We begin with a nanobody, modelled against the helices of a four helix bundle protein from Weeksellaceae.

Here is the nanobody: DVQLVESGGGLVQPGGSLRLSCAASGFTSSIIVMGWFRQAPGKEREFIGAILVARGITFYAVSVKGRFTISRDNSKNTLYLQMNSLRPEDTAVYYCAALVKRPGSPKPQYDYWGQGTLVTVSS

And here is its target: MRDYKKYDIWKLSHLLTLEVYKITESFPKEEIFGLTSQIRRASSSIGINIVEGCGRGSDEDFKRFLRNASGSAFEVEYILLLSKDLNYISEEKFLELSPKAEELKMKISKLILKIEEDISKKKVGK

This is the structural model for those sequences.
Amino acid sequence: MRDYKKYDIWKLSHLLTLEVYKITESFPKEEIFGLTSQIRRASSSIGINIVEGCGRGSDEDFKRFLRNASGSAFEVEYILLLSKDLNYISEEKFLELSPKAEELKMKISKLILKIEEDISKKKVGK
Amino acid sequence: DVQLVESGGGLVQPGGSLRLSCAASGFTSSIIVMGWFRQAPGKEREFIGAILVARGITFYAVSVKGRFTISRDNSKNTLYLQMNSLRPEDTAVYYCAALVKRPGSPKPQYDYWGQGTLVTVSS
């Protein structure tokens, strides 16, 4: 089992989630069961998948959960773009937060590639 | 490159229904979001809805939620917009748009747009 607290992707995901909860406080009330709930769920899902993947015993399972985390990070990135285009957040806030979601995607992708390399070496070694 | 072609626009009475199609071609495997926008004469382009291709998650503008439905046929690379309970204010040119995967790009934005299809809602 892996210690999720040692991963930069977990730390970044937690901070991004806190920012998402803060900015969505000002979203229109009509969005309570729409974009507000969707982005809050997507942002928290990033960290949840990282934590669950770290608790798994196999590299294949870890990779699967990291892929789910990456998908959730992209969902956050898209909803941030949508929120800017709908004028729910300022362009300045979008430019502040969007790179954090992109950084998460990039770092998760690099970790997945490393895990795939490790899995491939085990299978070839047989 | 991605090419997007909308079809299905036309004249419809208030309360009626219409289904728009958007056929995607070219490097369609690079598409990560497909969306619908509309532009009424003299107005700015308005977001209608979108779908995340990989996960099938949909998003809708409040103005159309409950009336419009987005779906996608992966085998045909075709995006659909089912429009029900149409109103005169839905009259606009409807555009299909696609966001493609970009490594480390500064800001996400829709990269490709169709030419549009006109929907007129009038008695």

Every structure and binding effect we discuss is computed rather than measured. Numbering runs sequentially along each chain, without an antibody scheme.

The binder gathers around two target rings, F74 and Y78. Its CDR1 loop rests on both, CDR2 stretches from them to target E75 and Q38, and CDR3 extends to target E77 and L81. We make each round's swaps on the best design so far, the baseline.

Round one pairs F59->Q in CDR2 with P108->F in CDR3. Binder F59 nestles among target L35, Q38, Y78, I79 and L82, while binder P108 meets target E77, L81 and F94. Carrying both swaps, the modelled complex appears far less stable than the baseline. No reliable pose emerges. Losing a ring from an oily patch could hurt, as could replacing a rigid proline, but we cannot separate the two.

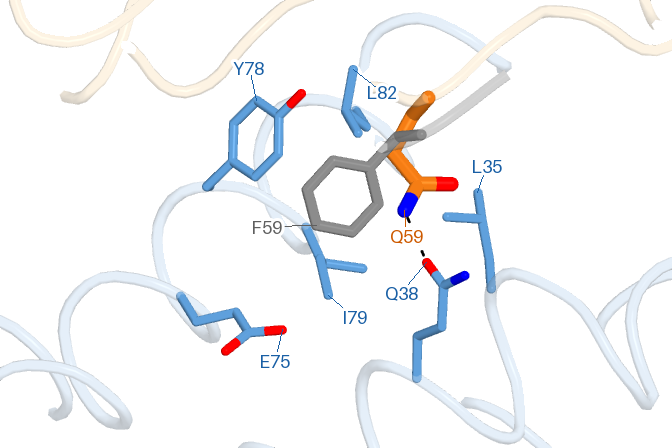
F59->Q among target L35, Q38, E75, Y78, I79 and L82, with the old side chain gray, the new one orange and target residues blue. Only one of the repeated predictions is pictured each time, with dashes for its possible hydrogen bonds; the text goes by what most predictions agree on, which may be fewer bonds.

Round two is I32->M in CDR1, where isoleucine leans on target F74. Predicted affinity after the swap stands above the baseline's, so we keep it. Methionine touches the same ring, and perhaps fits more easily without a branch beside the backbone.

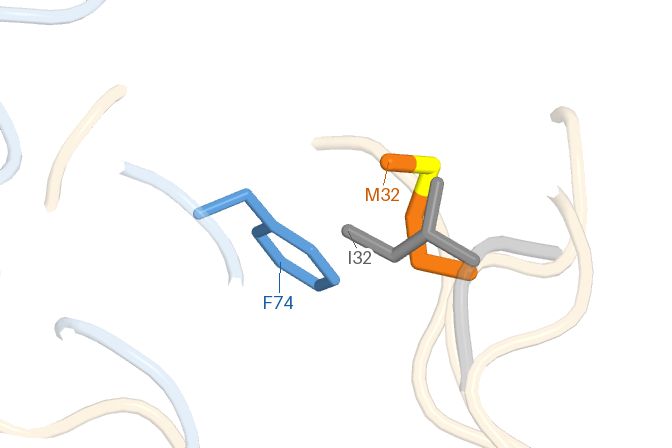
I32->M beside target F74.

Round three, K101->R, changes a CDR3 lysine with no lasting target contact. It is expected to improve binding, and joins the baseline. Arginine finds no steady partner either, and binder P108 leaves target F94, so the contacts don't explain the gain.

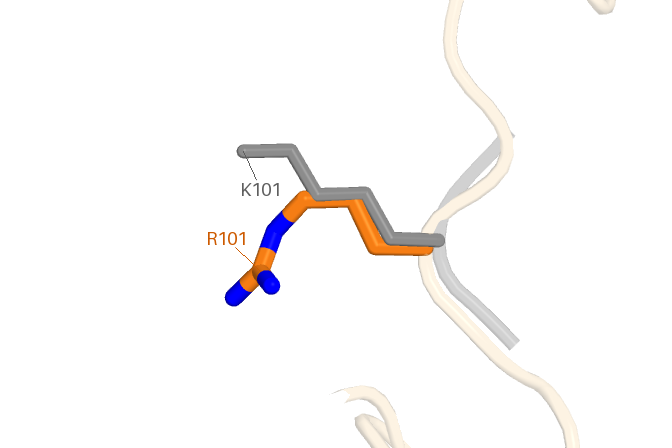
K101->R, with no target residue near enough to draw.

In round four, S105->H replaces a CDR3 serine that grazes target E102. Against the target, this variant shows a large loss in predicted affinity. Histidine also only grazes that glutamate, but binder P108 comes away from target E77 and L81, suggesting that the larger residue displaces the loop.

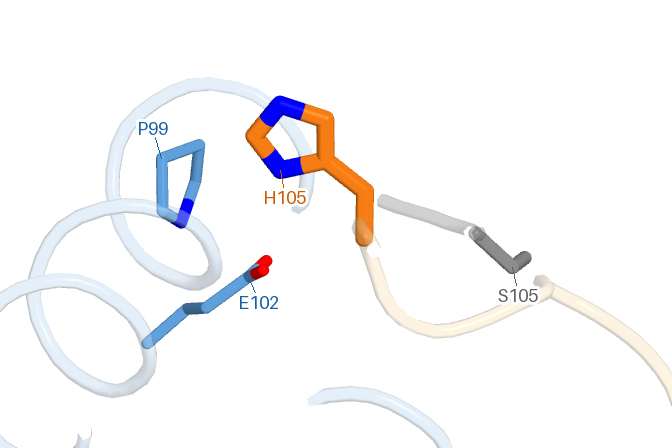
S105->H near target P99 and E102, with the old binder laid onto the new pose.

Round five takes us to CDR2 with L52->F, where leucine lies against target E75 and Y78. Relative to the baseline, the swap is predicted to strongly disfavor complex formation. The binder can no longer be placed with confidence; the ring may be too bulky here.

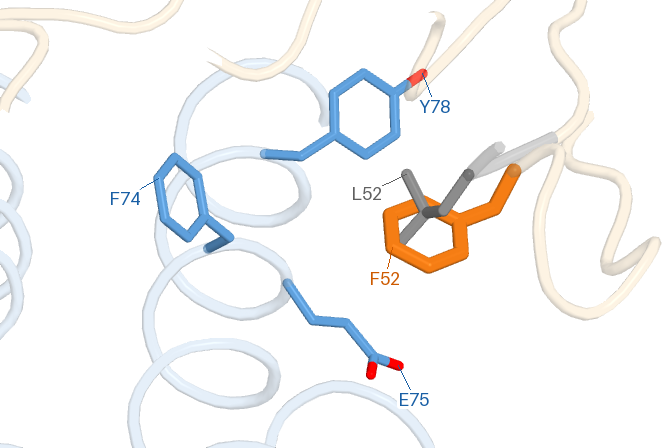
L52->F with target F74, E75 and Y78.

Round six is Y110->V. This CDR3 tyrosine both presses against target Y78 and hydrogen bonds to it. With valine, the computed complex appears much less stable than the baseline. We get no dependable pose, plausibly because valine has neither the reach nor the hydroxyl.

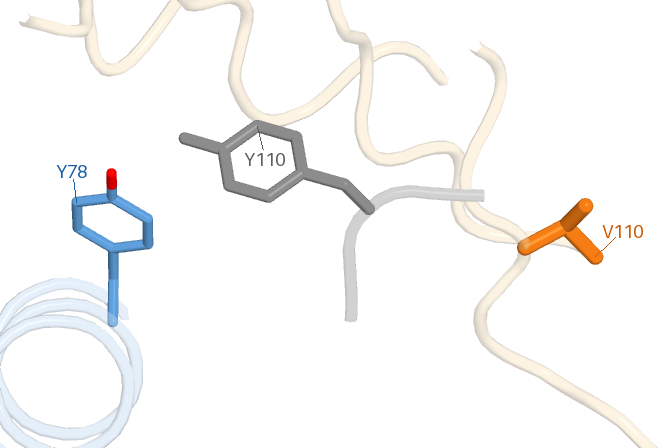
Y110->V near target Y78, with the variant laid onto the earlier design's pose.

Round seven, Y110->H, replaces the same partner of target Y78. Predicted affinity stands far below the baseline's, and the pose is again uncertain. Histidine offers a ring and can hydrogen bond, so tyrosine's particular length and geometry probably matter.

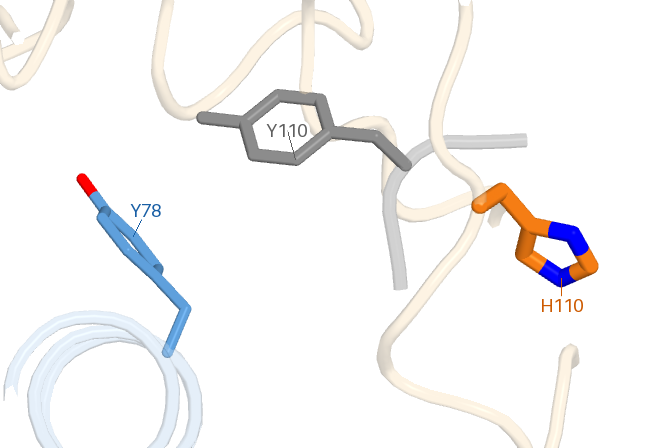
Y110->H beside target Y78.

In round eight, I57->W changes a CDR2 residue that just brushes target Q38 and E75. The swap is expected to weaken binding greatly, and it yields no convincing pose. Even a position with so little contact may lack room for tryptophan.

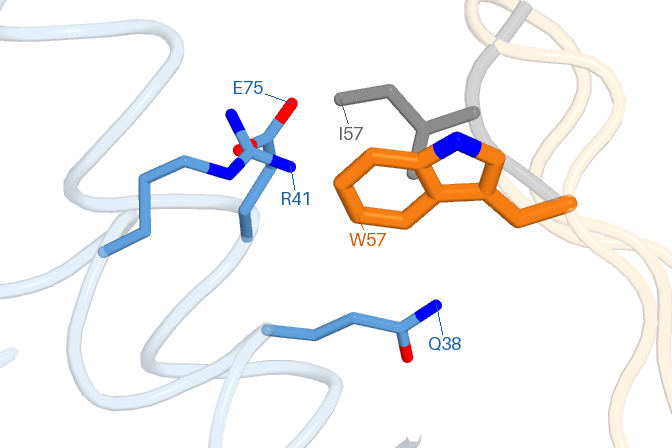
I57->W near target Q38, R41 and E75.

Round nine is R55->N. This CDR2 arginine forms a salt bridge with target E75 and a hydrogen bond with target S72, though it sits near the target's positive R41. The prediction for this variant is a large loss in affinity. Short, neutral asparagine scarcely reaches target E75, and the lost bonds likely outweigh any relief from repulsion.

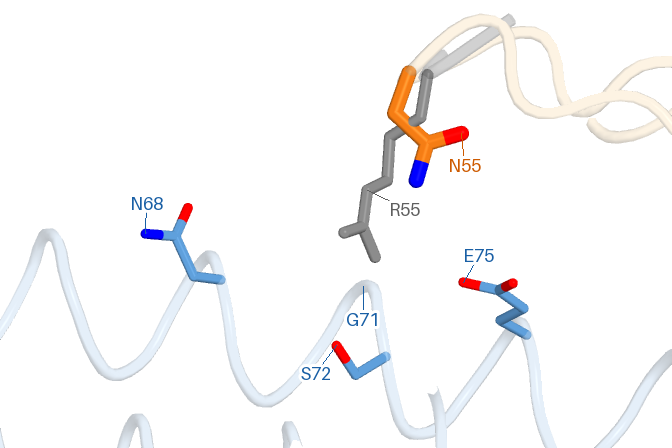
R55->N with target N68, G71, S72 and E75.

Round ten, F59->Y, adds a hydroxyl to the binder ring lying against target L35, Q38, Y78 and I79. Relative to the baseline, it seems to strongly disfavor the modelled complex. Tyrosine gains a hydrogen bond to target E75 but loses target L35, and binder P108 parts from target E77. Accommodating a polar group may shift the ring at a cost the new bond cannot repay.

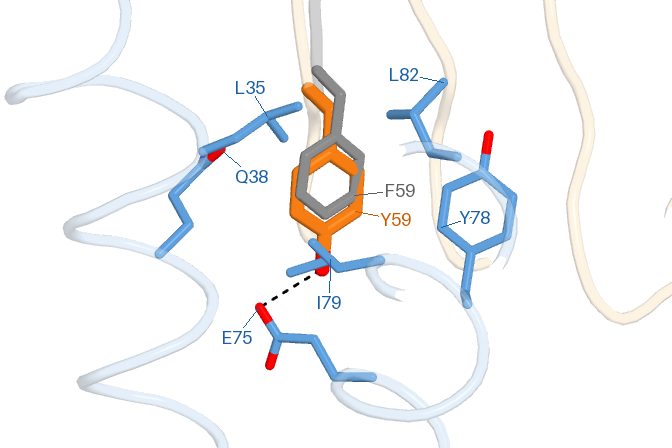
F59->Y among target L35, Q38, E75, Y78, I79 and L82.

Round eleven is I57->T, back at the isoleucine that skims target Q38 and E75. Carrying threonine, the predicted complex appears more stable, and it becomes our baseline. The local contacts stay faint, but binder R55 gains a hydrogen bond to the backbone of target N68, and binder P108 regains target F94. Given the tryptophan result, a small polar residue probably suits these polar surroundings.

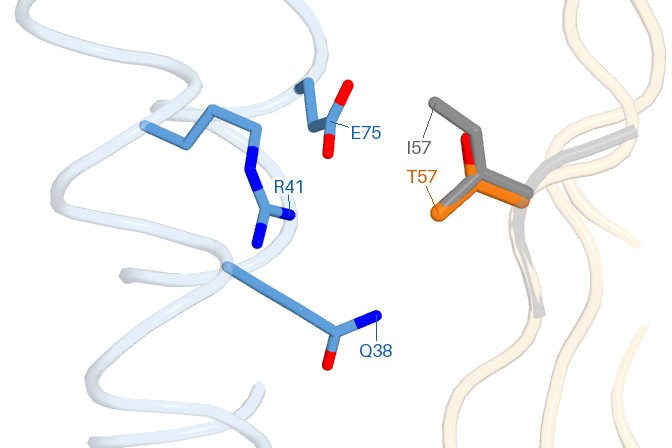
I57->T near target Q38, R41 and E75.

In round twelve, Q109->I replaces a CDR3 glutamine in light contact with target L81. Computed affinity stands below the baseline's. Isoleucine makes no lasting contact, and binder P108 loses target F94, so the branched side chain may be nudging its neighbor out of place.

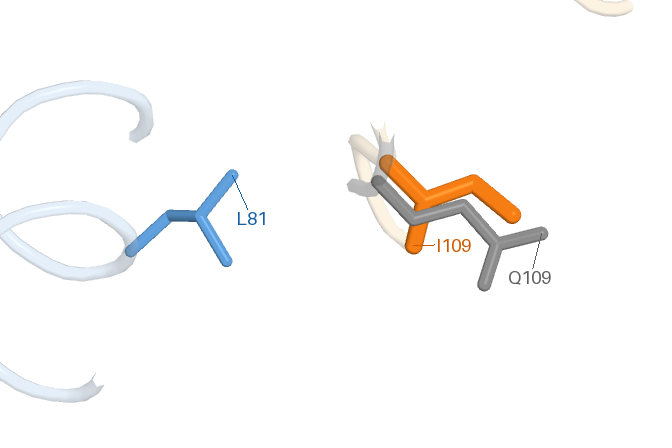
Q109->I near target L81.

Round thirteen combines M32->L with D111->A. The methionine rests on target F74, while the CDR3 aspartate has no regular target partner. Together the swaps are expected to improve binding, and we keep both. Leucine still meets target F74, and alanine stays out of contact. Binder R101 now forms a salt bridge with target E77, although binder F59 loses target L35 and binder P108 loses target L81 and F94. Removing a negative charge may free the arginine, but neither swap can claim the credit alone.

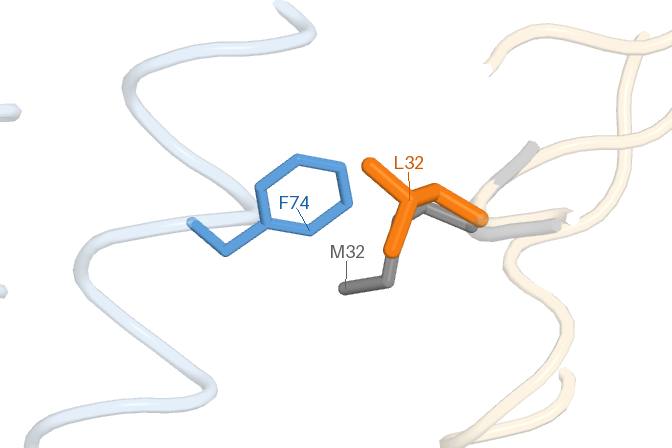
M32->L beside target F74.

Round fourteen, L52->V, shortens the leucine lying on target E75 and Y78. This variant shows about the same predicted affinity, so the baseline stays. Valine meets target F74 instead, while binder T57 settles against target E75 and hydrogen bonds to it. The exchanges apparently balance out.

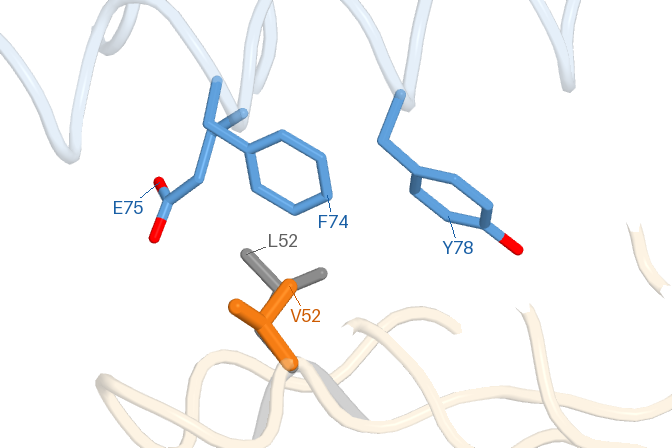
L52->V with target F74, E75 and Y78.

Round fifteen is L99->R in CDR3, where leucine sits against target Y78. Relative to the baseline, the swap is computed to disfavor complex formation sharply. Arginine only brushes target Y78 and L81. Binder R55 loses its bond to target N68, and binder K107 and P108 lose target F94 and E77, respectively. A long, charged side chain probably unsettles this hydrophobic center.

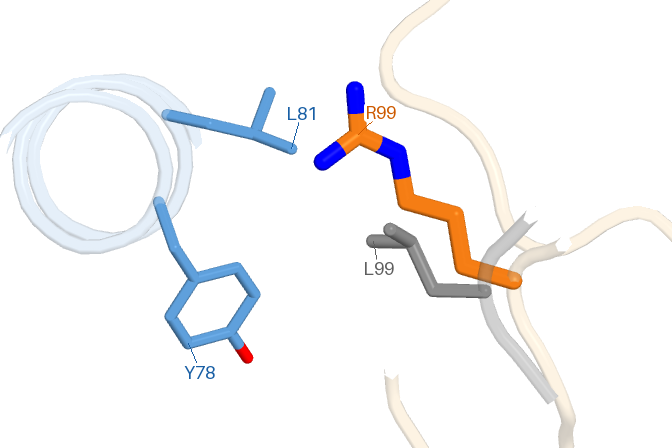
L99->R near target Y78 and L81.

Round sixteen, L52->R, returns to the leucine on target E75 and Y78. Carrying arginine, the modelled complex appears far less stable than the baseline, with no trustworthy pose. Despite the nearby glutamate, arginine fares like phenylalanine, which suggests a size limit that leucine and valine both respect.

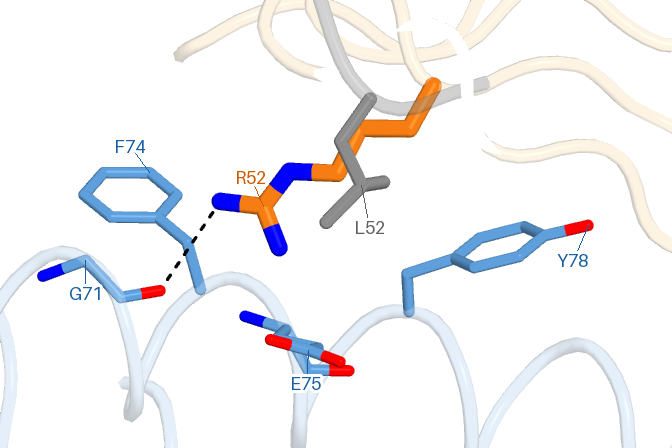
L52->R with target G71, F74, E75 and Y78.

Our best design is therefore the one from round thirteen, carrying I32->L, I57->T, K101->R and D111->A. It is predicted to bind far better than the starting nanobody, and its interface is modelled with confidence.

Here is its sequence: DVQLVESGGGLVQPGGSLRLSCAASGFTSSILVMGWFRQAPGKEREFIGAILVARGTTFYAVSVKGRFTISRDNSKNTLYLQMNSLRPEDTAVYYCAALVRRPGSPKPQYAYWGQGTLVTVSS

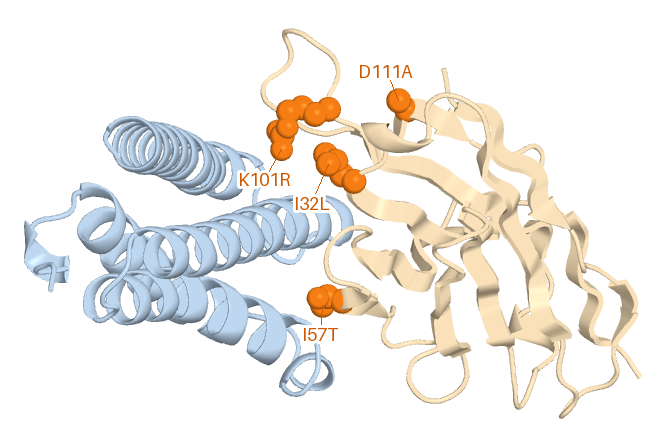
The whole final complex, with the target pale blue, the binder pale orange and side chains that differ from the start as orange spheres.

So what does this target want? The predictions favor a close hydrophobic fit around target F74 and Y78, supplied by binder L32, V33, A50, L52 and L99, along with phenylalanine at 59 and a hydrogen-bonding tyrosine at 110. Beside that core, they favor binder arginines at 55 and 101, facing target E75 and E77. They also favor a small polar residue at binder position 57 and, tested only alongside L32, alanine at 111.

On the binder, they argue against bulk at 52 or 57, a hydroxyl on the ring at 59, arginine at 99, and shorter side chains at 55 or 110. They also advise care at 105 and 109, where residues that hardly touch the target still seem to affect how CDR3 sits.